# Changing a minibinder against a Streptomyces acyl carrier protein

The target is an acyl carrier protein from Streptomyces.

Target sequence: MTSRDEVFDVLVQNLMQVNPALSPQDINGERSLVADLGLDSFARVELLVLAEETLGLARHVDPRSFIGARTLDDLVEQLMATELPTPVQR

Starting binder: MSNRRKKVIRIMRDLLRDAYESYPGSDMSDDIKEALEAVLDKADKSDDEDDEDLIKAMNRFLDDFLEDEAQ

Computed backbone of the complex, before any changes:
Amino acid sequence: MTSRDEVFDVLVQNLMQVNPALSPQDINGERSLVADLGLDSFARVELLVLAEETLGLARHVDPRSFIGARTLDDLVEQLMATELPTPVQR
Amino acid sequence: MSNRRKKVIRIMRDLLRDAYESYPGSDMSDDIKEALEAVLDKADKSDDEDDEDLIKAMNRFLDDFLEDEAQ
């Protein structure tokens, strides 16, 4: 299992904690955080805090970049970048 | 426990302040600017997780900033 799949699974679990109306069938990477998943700014910040706690991140995610993401895939990419420094350094 | 909620509120305050300081002042009405400055001032003086009106106001302003940028 890739670390991306693990990050995604963490976000799915945290999303259902933040918005209990969501079920796994409602959640995929292409869903808009606002329009599809119904997250306001408070919920997105709460999601960030939960994800940092669950993943045990050594560095804090930039809240500005995290809250500005449009889709769940965007959040996964931001968490991956924080968890694993970008291997492409050019 | 409410440690997570306090952290969320602190992050929201910092995000809102950063958004305000980055927003071109000429694009915001004086009434909105004054209201936002009042919210930020209150947020700086209080870490009260029970101030639901303050939290709601911060959330609304952040939603507006993020929606404006998404366009």
């Amino acid at each position: 299992m890739t670390s991306r799949d693990e990050v995604f699974d963490v976000l799915v679990q945290n999303l259902m904690q933040v918005n209990p109306a969501l079920s796994p069938q409602d959640i995929n990477g292409e869903r808009s955080l606002v329009a599809d998943l119904g997250l306001d700014s408070f919920a997105r910040v709460e999601l960030l805090v939960l994800a940092e706690e669950t993943l045990g991140l050594a560095r804090h995610v930039d809240p500005r970049s995290f809250i500005g993401a449009r889709t769940l895939d965007d959040l996964v990419e931001q968490l991956m970048a924080t968890e694993l420094p970008t291997p492409v350094q050019r | 426990m409410s440690n997570r909620r306090k952290k969320v509120i602190r992050i929201m305050r910092d995000l809102l302040r950063d958004a305000y300081e980055s927003y071109p002042g000429s694009d915001m009405s004086d009434d909105i600017k004054e209201a936002l400055e009042a919210v930020l001032d209150k947020a700086d003086k209080s870490d009260d997780e029970d101030d639901e009106d303050l939290i709601k106001a911060m959330n609304r302003f952040l939603d507006d900033f993020l929606e404006d940028e998404a366009q």

All structures and outcomes here come from computed predictions, and no affinity has been measured.

## 1. V8I, N59T and L66I

Should V8I, N59T and L66I be made, recognition of the target is predicted to continue essentially unaltered. In the binder's first helix, I8 touches the same target residues as valine: F42, V45, E46 and V49. In its third helix, T59 stays against target D40 but lacks asparagine's hydrogen bonds, while I66 reaches target R44 as well as I67. Binder D63 loses its salt bridge to R44. The starting design is kept.

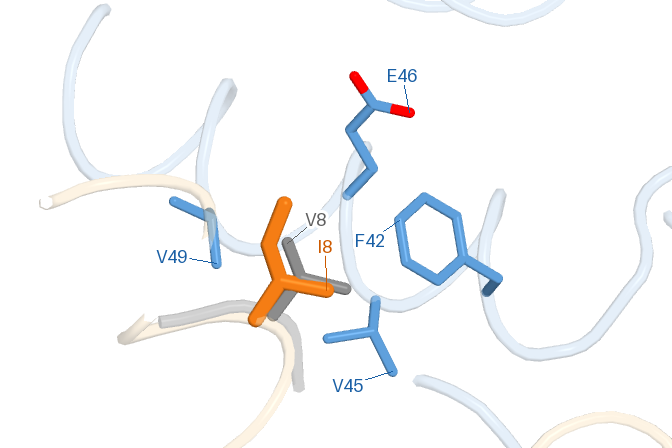
V8I beside target F42, V45, E46 and V49, with the old side chain gray, the new one orange and target residues blue. The close-ups each come from a single predicted structure, whose polar contacts are dashed; the description keeps to bonds found in a majority of the models.

## 2. D63P, L66P and E67G

Per the model, the mutant with D63P, L66P and E67G probably recognizes the target less well. Binder D63 hydrogen-bonds to target S41 and pairs with R44, whereas proline only grazes S41. Binder P66 nearly loses target I67, and position 67 has no lasting contact either way. Two prolines and a glycine may also loosen the third helix.

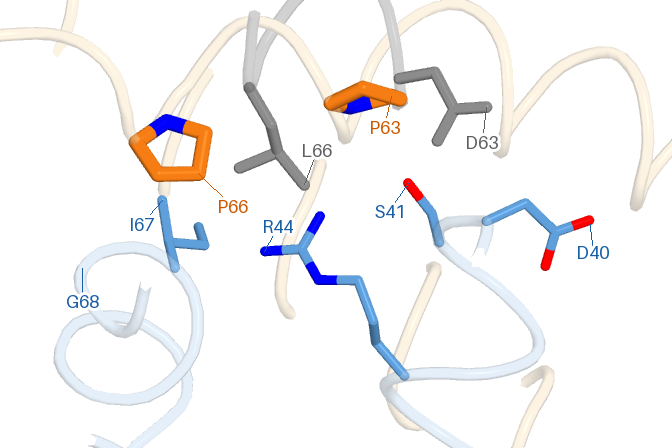
D63P and L66P with target D40, S41, R44, I67 and G68.

## 3. V8W, I55Y and D63S

Modeling suggests that, upon V8W, I55Y and D63S, the binder loses much of its affinity. No reliable complex emerges, so the new contacts are unknown. Binder V8 and I55 both normally touch target F42, where larger rings may not fit, and serine lacks the charge of binder D63.

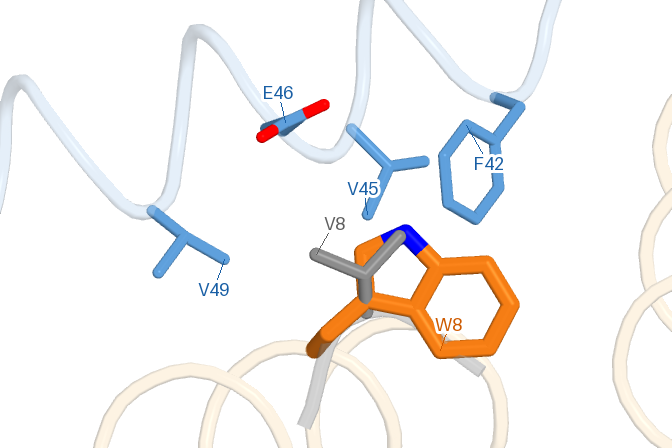
V8W with target F42, V45, E46 and V49.

## 4. L15I and N59T

If L15I and N59T are made, the binder is expected to bind about equally well. Binder I15 preserves leucine's contacts with target P63, R64 and I67. Threonine again gives up the hydrogen bonds from binder position 59 to target D40 and the backbone of S41 and F42, suggesting that they are dispensable. Neither change is retained.

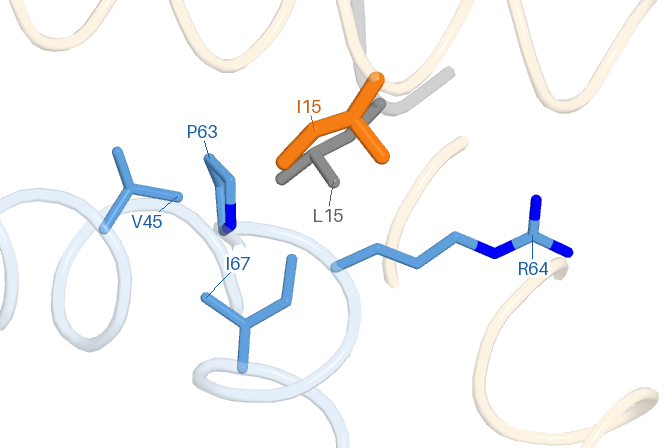
L15I with target V45, P63, R64 and I67.

## 5. K7R and L66E

The model suggests that K7R with L66E leaves affinity about where it was. Binder R7 keeps lysine's contact with target V49 and salt bridge to E52, adding a hydrogen bond to H60. Binder E66 trades nonpolar contact with target I67 for a hydrogen bond to S41 and a salt bridge to R44. These extra polar links bring no net gain, and the starting design stays.

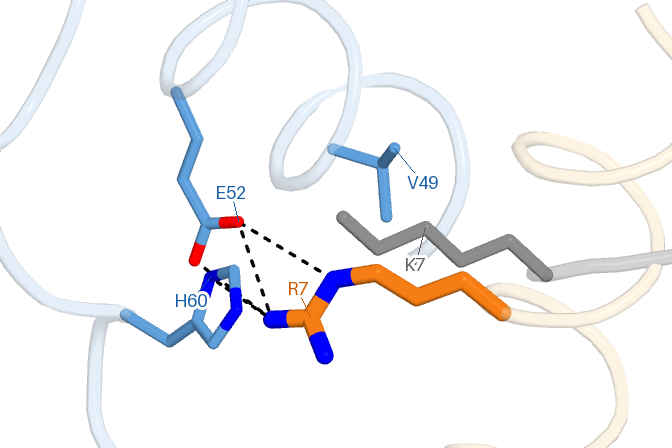
K7R with target V49, E52 and H60.

## 6. V8Y and L62T

Should V8Y and L62T be made, predicted recognition deteriorates sharply, and the binder cannot be placed with confidence. Tyrosine may crowd the space that binder V8 occupies among target F42, V45, E46 and V49. Threonine also shortens the side chain that meets target S41, so either change could be responsible.

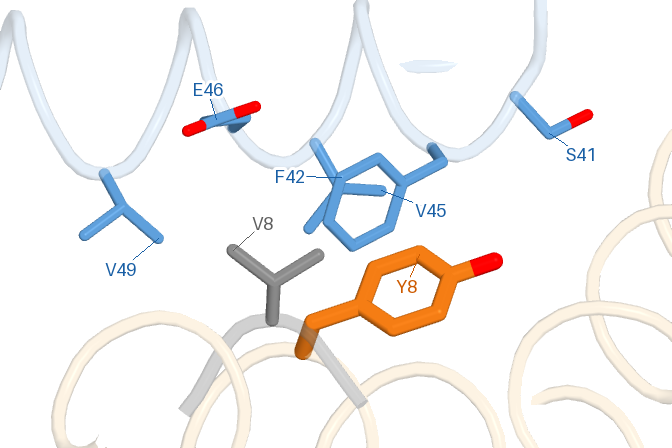
V8Y with target S41, F42, V45, E46 and V49.

## 7. R4E and L15K

Per the model, R4E with L15K probably impairs recognition severely, leaving no dependable binding arrangement. Binder R4 normally forms a salt bridge with target E53, which glutamate would repel. Lysine at binder position 15 would bring a positive charge beside target R64 and the nonpolar P63 and I67. Both mismatches are plausible causes.

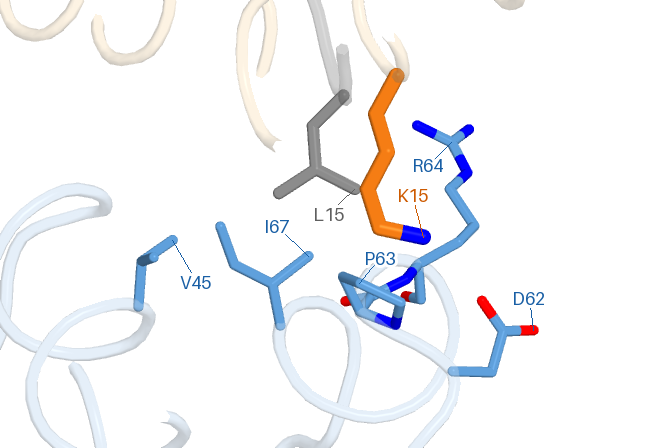
L15K, laid onto the earlier design's pose, with target V45, D62, P63, R64 and I67.

## 8. V8I and A19Y

Modeling suggests that, upon V8I and A19Y, the binder loses affinity. Like alanine, binder Y19 makes no lasting target contact. Binder I8 loses target V49, binder M12 leaves target F42 and V45, and binder K7 switches from target E52 to E53. Since V8I is tolerated in the first mutant, tyrosine is the likelier cause, although it is not tested alone.

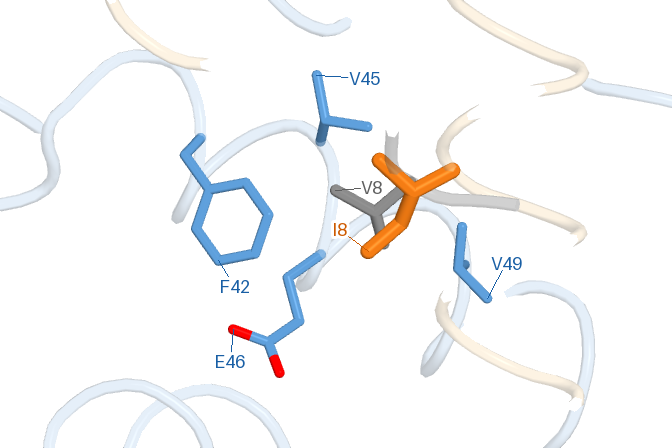
V8I with target F42, V45, E46 and V49.

## 9. K7R and E67R

If K7R and E67R are made, the binder is expected to bind about as well as before. Binder R7 reproduces lysine's contacts with target V49 and E52, and the charge reversal at binder position 67 finds no partner. The salt bridge from binder D63 to target R44 again disappears without evident cost. The starting design stands.

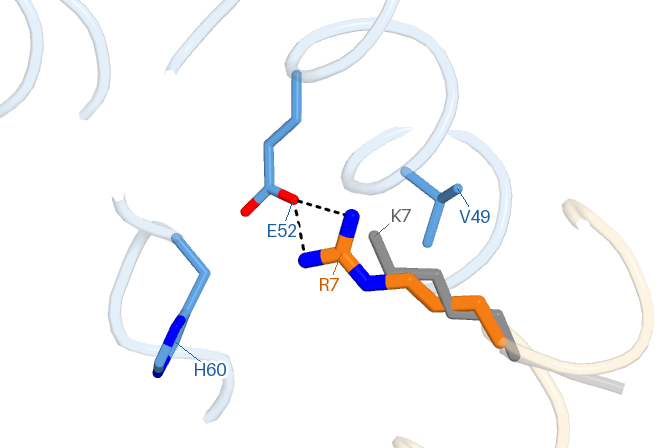
K7R with target V49, E52 and H60.

## 10. L66F and E67W

The model suggests that L66F with E67W leaves affinity roughly unchanged. Binder F66 rests against target I67 as leucine does, and binder W67 newly reaches target V34. This end of the third helix seems to have room for large rings but little to gain from them, and neither is kept.

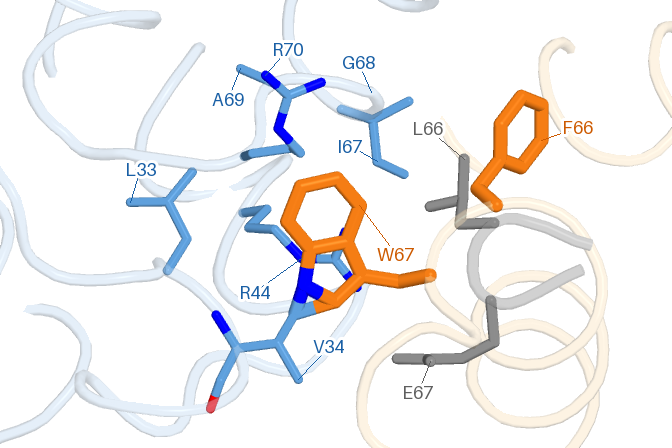
E67W and L66F with target L33, V34, R44, I67, G68, A69 and R70.

## 11. M1S and M12L

Should M1S and M12L be made, recognition is predicted to improve. Binder position 1 stays clear of the target. At position 12, methionine touches target F42 and V45, whereas leucine touches S41 and F42; binder N59 also settles against F42. The less flexible leucine may fit this surface better, though its effect is not isolated. This mutant becomes the best design so far.

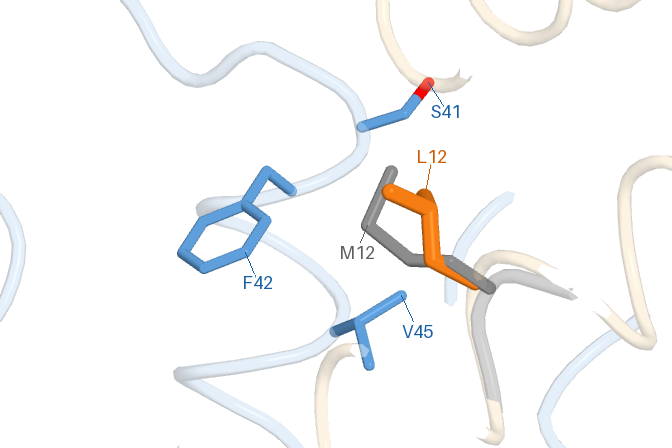
M12L with target S41, F42 and V45.

## 12. I55Y and N59I

Per the model, adding I55Y and N59I probably impairs recognition greatly. Binder Y55 loses isoleucine's contact with target F42. Binder I59 still touches target D40 and F42 but forms no hydrogen bonds, and binder D63 loses a backbone hydrogen bond to target S41. Because mutants with T59 also lack asparagine's bonds, the cost more likely comes from tyrosine or from a wholly nonpolar group beside D40.

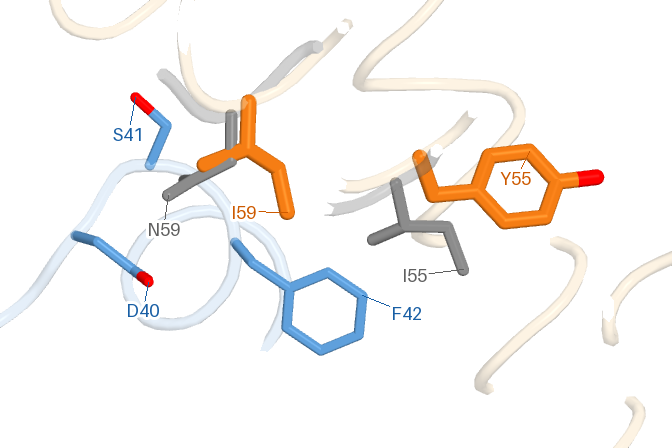
N59I and I55Y with target D40, S41 and F42.

## 13. V8F, L62E and D63N

Modeling suggests that, upon V8F, L62E and D63N, affinity falls steeply, and no trustworthy complex forms. Binder position 8 again receives a ring. Glutamate replaces the leucine lying against target S41 and I67, and asparagine removes the charge facing target R44. Every aromatic at position 8 has fared badly, but always alongside other changes.

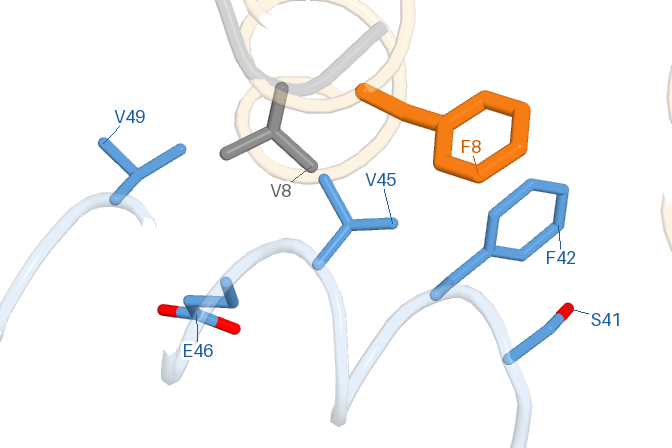
V8F with target S41, F42, V45, E46 and V49.

## 14. R4F and N59K

If R4F and N59K are made, the binder is expected to bind far worse. Binder F4 touches target E46, V49 and L50 but cannot replace arginine's salt bridge to E53. Binder K59 pairs with target D40 while losing the hydrogen bonds to the S41 and F42 backbone. The whole binder shifts, so the new salt bridge may come at the expense of overall fit.

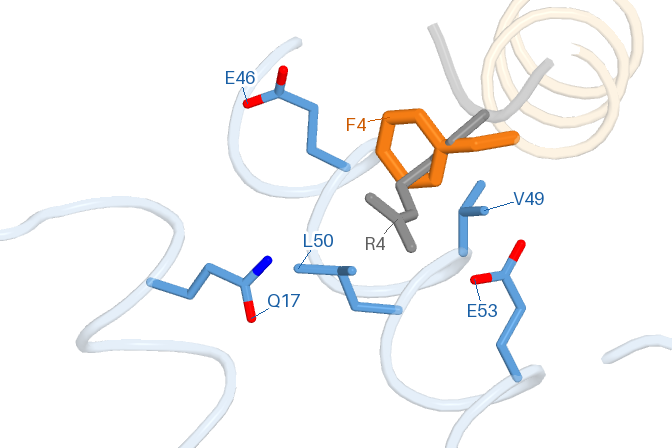
R4F with target Q17, E46, V49, L50 and E53.

## 15. R4V, I11F and D63Q

The model suggests that R4V, I11F and D63Q leave affinity far lower than before, with no credible docking position. Binder V4 cannot pair with target E53, and F11 may be too bulky for isoleucine's place against target V45 and P63. The longer, neutral Q63 may disrupt the hydrogen bonds to target S41. Their effects cannot be separated.

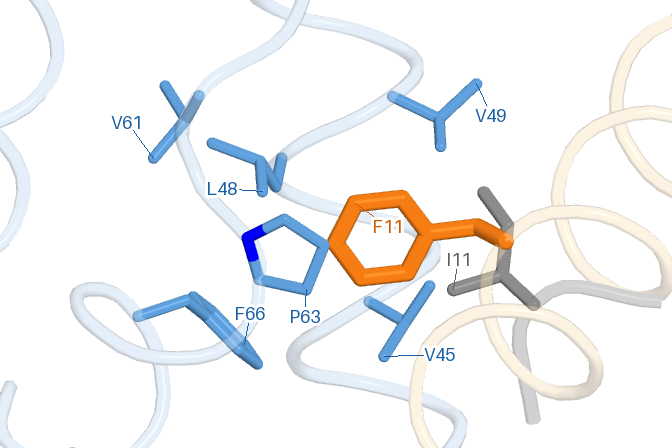
I11F with target V45, L48, V49, V61, P63 and F66.

## 16. K7Q and L15M

Should K7Q and L15M be made, predicted recognition deteriorates greatly. Binder Q7 keeps target V49 but loses the salt bridge to E52, while binder V8 slips off V49. Binder M15 touches target P63, R64 and I67 just as leucine does. Lost positive charge near an acidic surface may contribute, but these modest contact differences do not explain so large a decline.

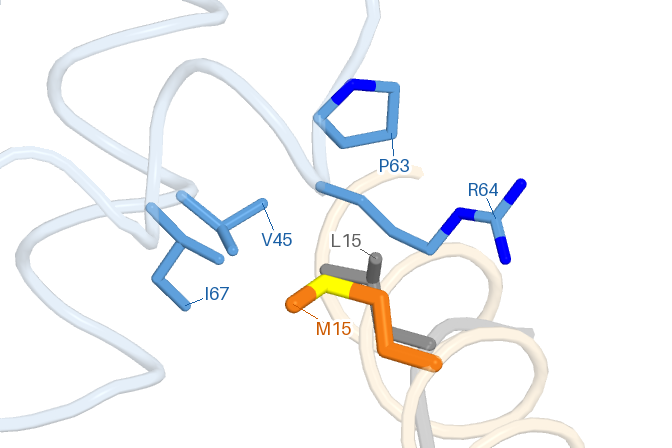
L15M with target V45, P63, R64 and I67.

## 17. K7R, I9V and L62E

Per the model, combining K7R, I9V and L62E probably impairs recognition severely. Binder R7 again adds a hydrogen bond to target H60, and V9 loses only a marginal contact with target F42. Binder E62 abandons target S41 and I67 for a salt bridge to R44, while binder N59 loses hold of F42. As K7R is tolerated elsewhere, the loss of leucine at position 62 is the leading suspect.

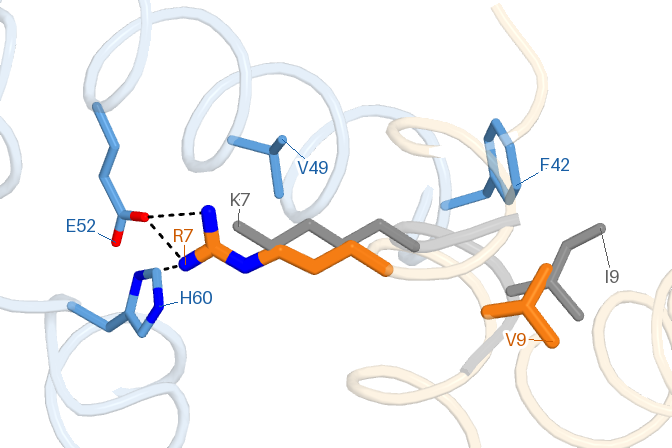
K7R and I9V with target F42, V49, E52 and H60.

## 18. V8I, L15I and A19I

Modeling suggests that, upon V8I, L15I and A19I, the binder gains affinity. Binder I8 holds target F42, V45 and E46 but not V49, and I15 keeps leucine's partners. Unlike alanine, binder I19 reaches target R64, to which binder S22 now hydrogen-bonds. Binder L12 regains target V45, while binder K7 loses its salt bridge to target E52.

V8I and L15I each appear in earlier neutral mutants, so the added contact around R64 is a plausible source of the gain, although the changes may cooperate. All three carry into the best design so far.

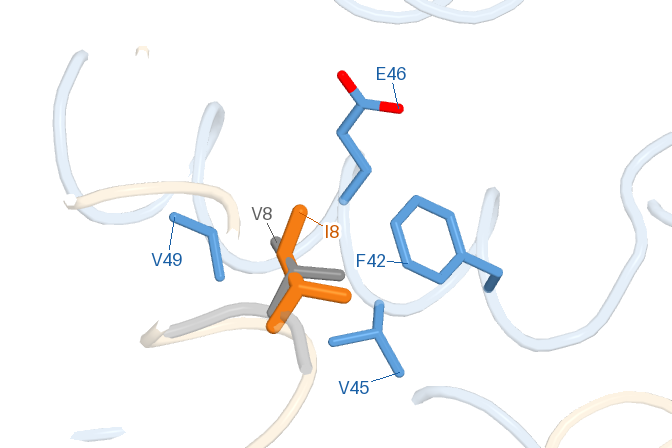
V8I with target F42, V45, E46 and V49.

## 19. Y23A and F65M

If Y23A and F65M are made, the binder is expected to bind worse. Binder Y23, in a loop, and F65, in the third helix, only brush target R64, and their replacements make no lasting contact. Binder I19 and S22 also lose R64, suggesting that one or both rings help position those residues. The changes are dropped.

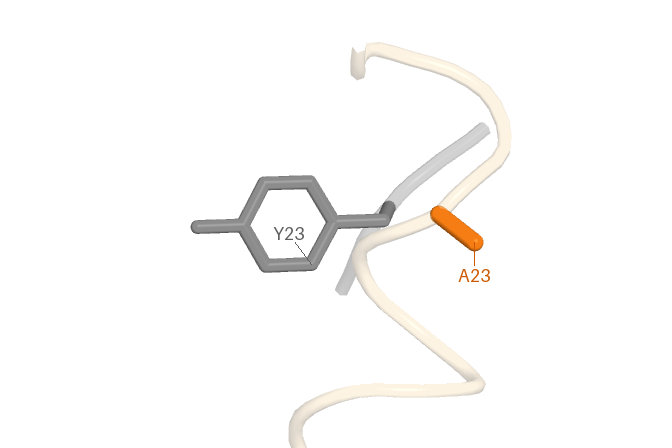
Y23A, with the old binder laid onto the new pose and no target residue close enough to be drawn.

## What the target wants from a binder

The best design overall is mutant 18, carrying M1S, V8I, M12L, L15I and A19I. Its complex is confidently modeled, and it is predicted to bind far better than the starting design.

Final binder: SSNRRKKIIRILRDILRDIYESYPGSDMSDDIKEALEAVLDKADKSDDEDDEDLIKAMNRFLDDFLEDEAQ

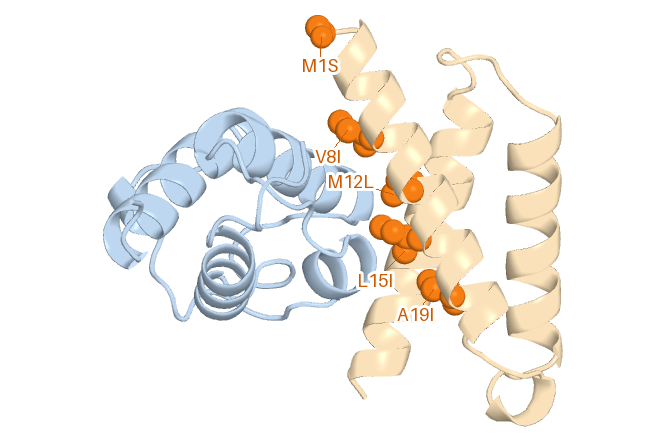
The final complex, with the target pale blue, the binder pale orange and side chains that differ from the start as orange spheres.

The predictions favor a first helix with branched aliphatic side chains along one face. Binder I8, I11 and L12 cover the target patch around F42 and V45, while I15 and I19 extend toward P63, R64 and I67. Binder D18, S22 and E69 add polar contacts to target R64, apparently supported by the binder's Y23 or F65. Near the target's acidic E52 and E53, the predictions favor arginine at binder position 4 and lysine or arginine at 7, even though the salt bridge from 7 is not essential.

On the third helix, they favor aliphatic I55 against target F42 and L62 against S41 and I67. Binder position 59 suits a small polar residue, asparagine or threonine, and 63 suits aspartate, whose hydrogen bonds to target S41 seem to matter more than its salt bridge. Binder positions 66 and 67 are permissive.

Although the evidence comes from combined changes, the predictions argue against aromatics at binder positions 8, 11, 19 and 55, charge at 15 or 62, and prolines in the third helix. A new salt bridge is a poor trade if it disturbs the nonpolar fit.